Client: The target is the phosphocarrier protein HPr from Rhodospirillales: MTIKKELEIINQRGLHARAASKLVDVVKKYKSRVTVSKSGQKVTGNSILGLMMLAAGFGDKVIFEVTGEDEQESFEAIKILINNRFDEE

The starting minibinder is: SLRELAERTVRKLAEGDLEGSVEALEAFAEEYLERRERREERGEERSEEDEEIAFDLALKLFEGLMRLPEEEREEALEALSEIVNRILQ

Predicted structure:
């Protein structure tokens, strides 16, 4: 199956290089495939440059599509990272 | 030097020389990861200066990709993406 859910970017700097790197770290811990979308643009969740190109800033909403045997665990880890503001202030 | 390789990578991309940019980025990655591996073998932390150069390079590559015609972005992203991941992971 596939999880398809929207999350809001709530860290001040948005999906910049360090945030994107942390997201890719989380994505790579699981076997599931992750696609991230914003405003009709889709990128793979395992590409730092691709994630940056979404230009997702504070307050922007992005859609995560997560598919795999561990899709629930993968999505939950992504959600925790984002809701913790990518561990930055 | 790392800084010279980073500057070359960005310049080649801006000139529309994707092959040259990929070659320069591969050279940057080789030097950067060798430095990182040697420090890790000695039990040392990652170099703050080297990391700042690498993250600045990622930002400038993102900016360079956004300046490309939309039709060329996907090919350039695919060519650069895995190398950037190796550097920043």

Consultant: The structures and outcomes here are predictions from a structural model, plausible but never checked by measurement.

Client: What happens with N85H and Q89D, near the binder's C-terminus?

Consultant: Predicted binding is greatly reduced. N85 originally hydrogen-bonds to the backbone of target N46 and I48, and Q89 to target D25. The variant has no reliable pose. An aspartate might repel D25, but either mutation could be responsible.

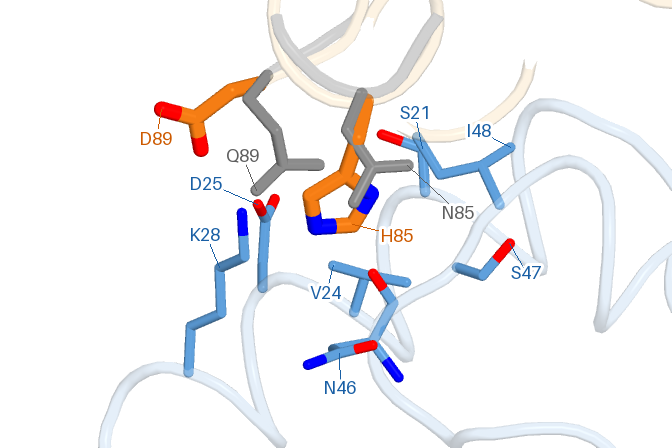
N85H and Q89D overlaid on the earlier pose near target D25, N46 and I48, with old side chains gray, new ones orange and target residues blue. These views use one predicted model apiece and draw its polar contacts as dashes; the text counts only contacts that most of the models share.

Client: What about F62K in binder helix 3 with R73M in helix 4?

Consultant: This variant outperforms the start in silico and becomes the best design so far. K62 keeps the phenylalanine's contacts with target M52 and M53, and M73 replaces arginine against M53. Flexible side chains may suit these methionines, though neither mutation is tested alone. Binder A58 also gains contact with target M52, V84 with target I48, and Q89 with target S21.

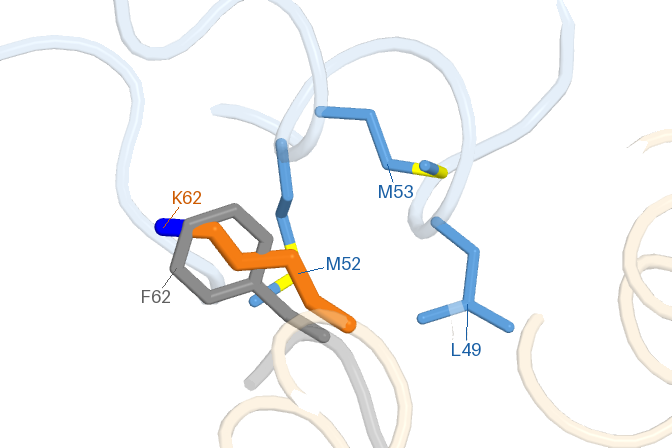
F62K beside target L49, M52 and M53.

Client: Building on that, what does V84D do in helix 4?

Consultant: It is predicted to be very harmful. The valine rests against target I48 and L49, whereas the aspartate variant finds no dependable pose. Burying a charge against these hydrophobic residues probably costs too much.

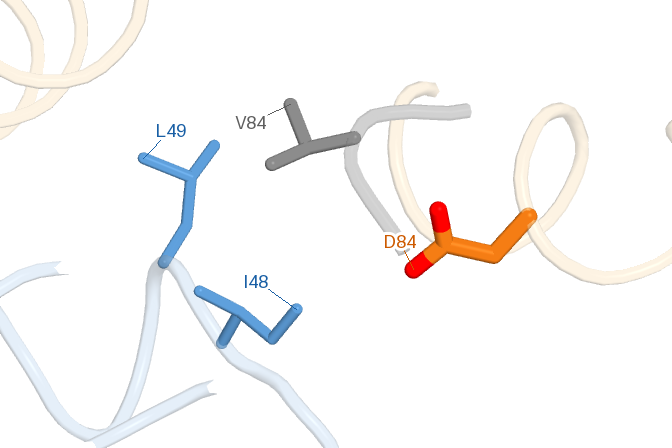
V84D overlaid on the earlier pose near target I48 and L49.

Client: And N85A with L88Y, in the same helix?

Consultant: The pair underperforms badly in silico. Binder N85 and L88 both touch target I48, and L88 has a backbone hydrogen bond with target S21. Alanine removes a polar side chain and tyrosine may crowd the site, but with no trustworthy pose the cause stays open.

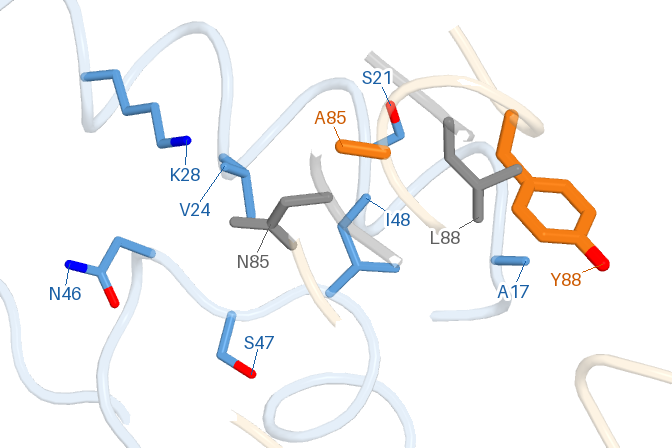
N85A and L88Y near target S21, N46 and I48.

Client: How do E82Q in helix 4 and Q89L at the tail fare?

Consultant: Predicted binding is sharply reduced, and the model cannot place the binder confidently. Binder E82 only grazes target K28, while Q89 hydrogen-bonds to target S21 and D25. Leucine's side chain cannot make such bonds, a plausible cause, although E82Q may contribute.

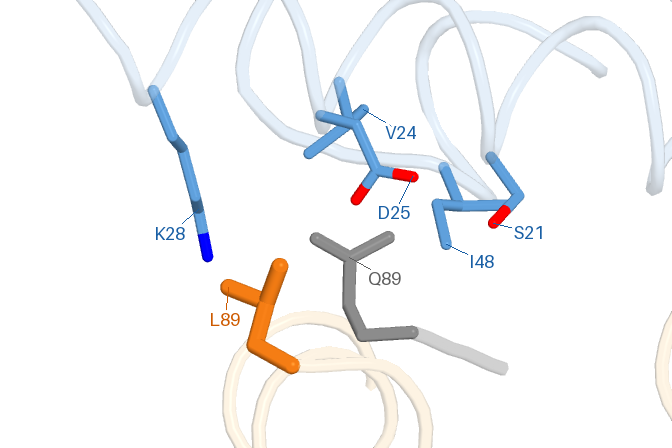
Q89L overlaid on the earlier pose near target S21, D25 and K28.

Client: What does L59D do in helix 3?

Consultant: Predicted binding is improved, making this the best design so far. The leucine scarcely reaches target M52. The aspartate forms a salt bridge with target R13, rests against target A17 and hydrogen-bonds to its backbone. Binder F55 also gains contact with target S21. An underused hydrophobic position seems to have found polar partners that suit a carboxylate.

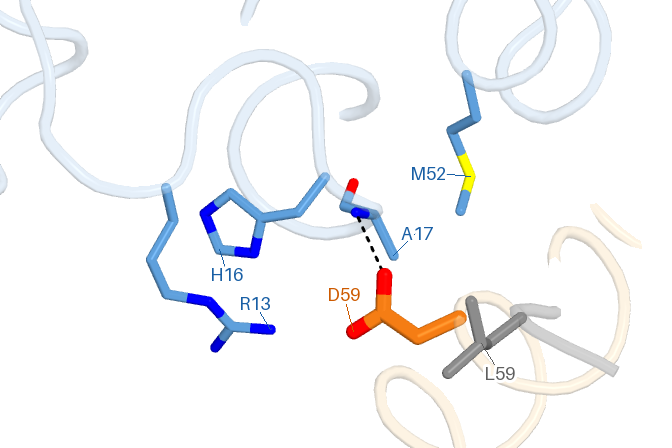
L59D beside target R13, A17 and M52.

Client: With D59 in place, what about S81A in helix 4?

Consultant: It is predicted to be harmless, without any gain, so the serine stays. Its hydrogen bond to target S47 gives way to faint contact with S47 and L49, while binder V84 gains contact with L49. That bond appears dispensable.

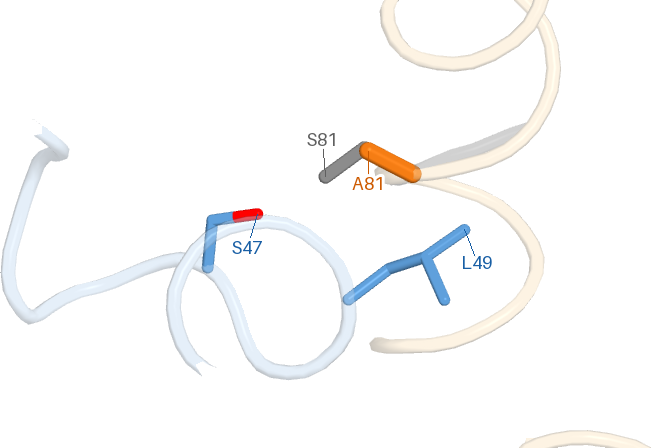
S81A beside target S47 and L49.

Client: What if helix 3 takes F55Y and D59P?

Consultant: The variant underperforms the best design so far in silico. Y55 keeps the phenylalanine's contacts with target A17 and R18 but loses S21. P59 touches target M52 and gives up the aspartate's bonds to R13 and A17. That loss, or proline straining the helix, could explain the result, though the tyrosine may share the blame.

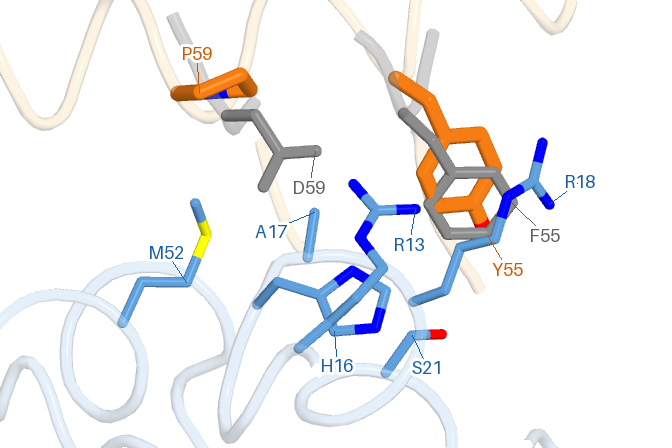
F55Y and D59P near target R13, A17, R18, S21 and M52.

Client: How about L80F in helix 4?

Consultant: Predicted binding is essentially unchanged, so it is not adopted. The leucine only brushes target L49, and the larger phenylalanine settles against it. Extra hydrophobic contact here seems to add little.

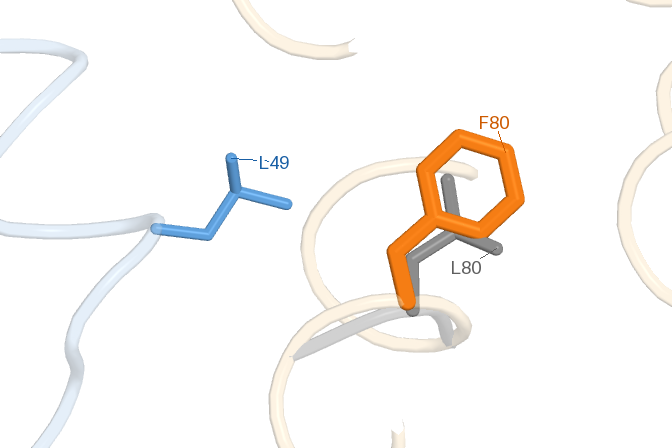
L80F beside target L49.

Client: And E51D in helix 3?

Consultant: It performs about equally in silico, and the glutamate stays. E51 makes only marginal contact with target R18, and the shorter aspartate has no lasting partner. Binder F55 also loses contact with target S21, apparently at little cost.

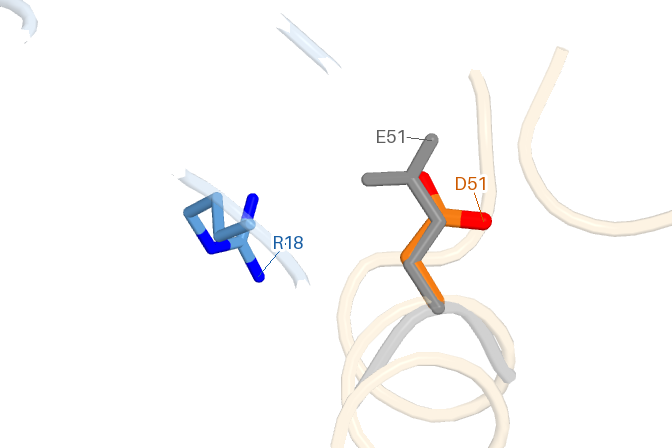
E51D near target R18.

Client: What comes of K62L in helix 3 with L88I in helix 4?

Consultant: Together they are predicted to be very harmful. L62 still lies against target M52 and M53. I88 still touches target I48 but lacks the leucine's backbone hydrogen bond with target S21. Binder D59 loses its packing against target A17, while V84 gains target L49. The branching of isoleucine near the backbone might disturb the helix end, but the two mutations cannot be separated.

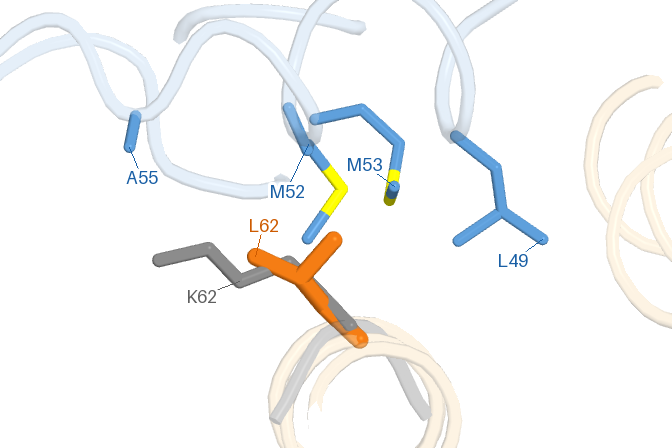
K62L beside target L49, M52 and M53.

Client: What about L65Q in helix 3 with Q89E at the tail?

Consultant: Predicted binding is strongly reduced. The leucine contacts target L49 and M53, but Q65 keeps only M53, which binder L77 now loses. E89 trades the glutamine's hydrogen bonds to target D25 and K28 for a salt bridge with K28. Thinner hydrophobic packing or a negative charge near D25 could each outweigh that bridge.

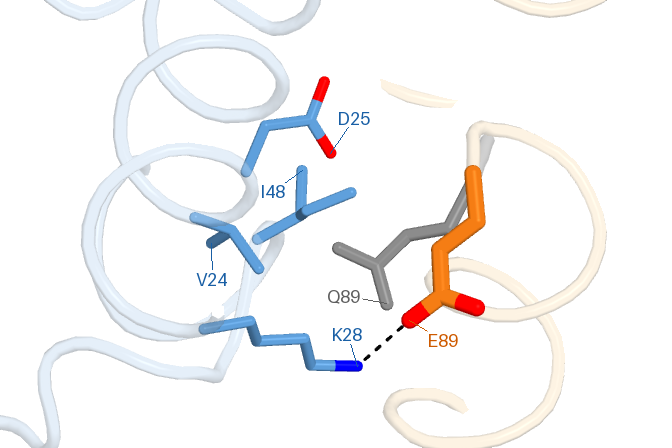
Q89E beside target D25 and K28.

Client: How does N85D do by itself in helix 4?

Consultant: Predicted binding is about unchanged, so N85 remains. The aspartate keeps a hydrogen bond to the backbone of target I48, but loses the packing there and the bond to target N46. Binder S81 also lets go of target S47. This network evidently tolerates some loosening.

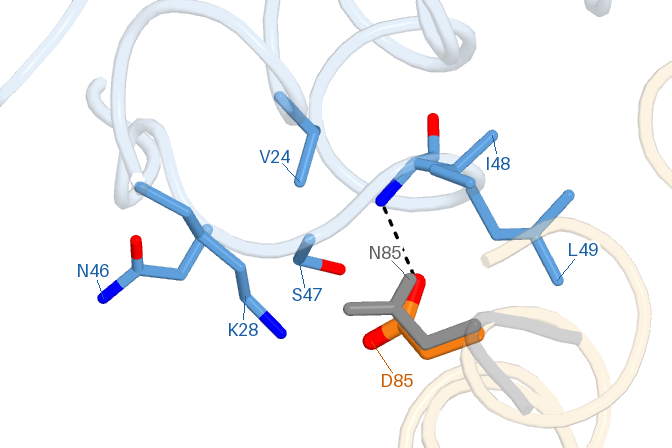
N85D beside target N46, S47 and I48.

Client: And F55W with L65W, both in helix 3?

Consultant: This variant underperforms by a wide margin in silico. W55 retains the contacts with target A17, R18 and S21, but W65 loses target L49 and keeps only M53. Binder D59 loses its salt bridge to target R13 and its packing on A17, and binder M66 leaves M53. One or both bulky rings may push the helix out of position.

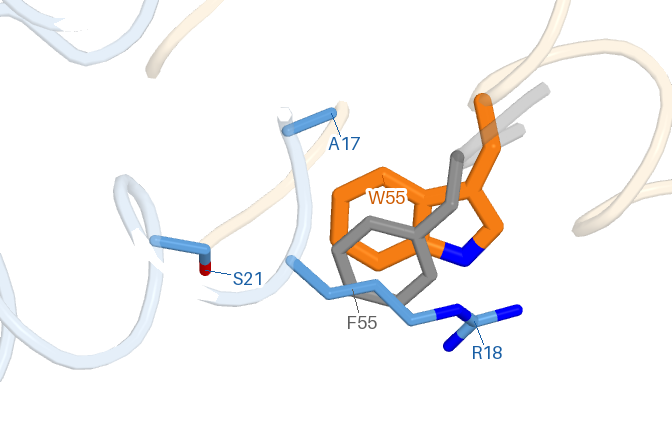
F55W beside target A17, R18 and S21.

Client: What does E19R do in helix 2?

Consultant: The mutation is predicted to be harmless but no help, and is not kept. Neither side chain touches the target consistently, which probably explains why reversing the charge matters so little.

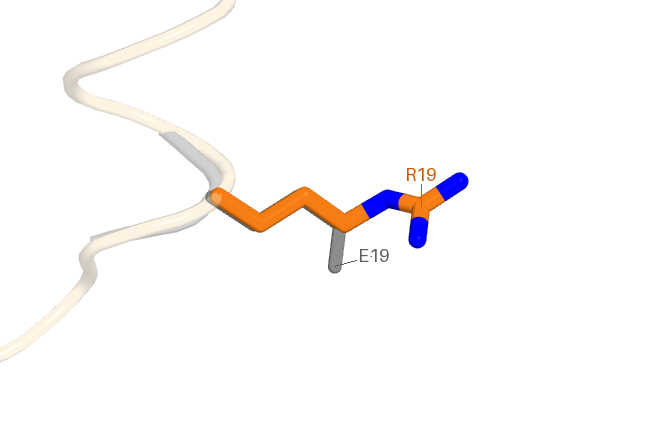
E19R, with no target residue close enough to be drawn.

Client: What about N85L in helix 4 with Q89H at the tail?

Consultant: Predicted binding is roughly unchanged, so the best design so far stands. L85 replaces the asparagine's backbone bonds with packing against target K28 and I48. H89, like glutamine, hydrogen-bonds to target D25, and it rests against D25 and K28. Binder S81 loses its bond to target S47. New packing may offset the missing hydrogen bonds.

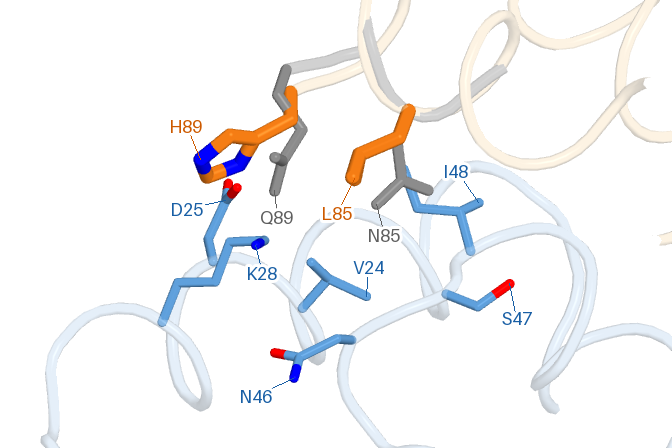
N85L and Q89H near target D25, K28, N46 and I48.

Client: Which design is best overall?

Consultant: The one carrying L59D, F62K and R73M, which far outperforms the start in silico and has a confidently predicted interface: SLRELAERTVRKLAEGDLEGSVEALEAFAEEYLERRERREERGEERSEEDEEIAFDLADKLKEGLMRLPEEEMEEALEALSEIVNRILQ

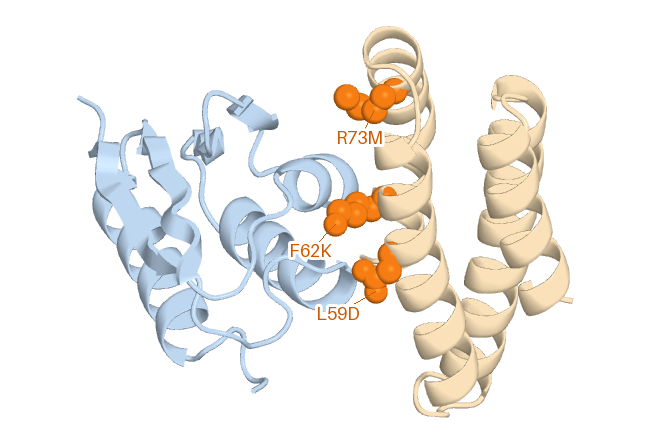
The whole final complex, with the target pale blue, the binder pale orange and side chains that differ from the start as orange spheres.

Client: So what does this target want from a binder?

Consultant: The predictions favor hydrophobic cover over target I48, L49, M52 and M53, supplied by binder A58, L65, M66, M73, L77, V84 and L88, together with K62, presumably through its long aliphatic stem. At one edge, they favor aspartate at binder position 59, facing target R13 and the A17 backbone, with F55 against target A17 and R18. At the other, they favor an uncharged hydrogen-bonding residue at 89, glutamine or possibly histidine, facing target D25.

Binder positions 19, 51, 80 and 81 tolerate the mutations tried, and 85 accepts aspartate, or leucine alongside H89. The clearest thing to avoid is a negative charge at 84. Paired mutations also argue, less certainly, against acids or leucine at 89, proline at 59, tryptophan at 55, and replacing the leucines at 65 and 88.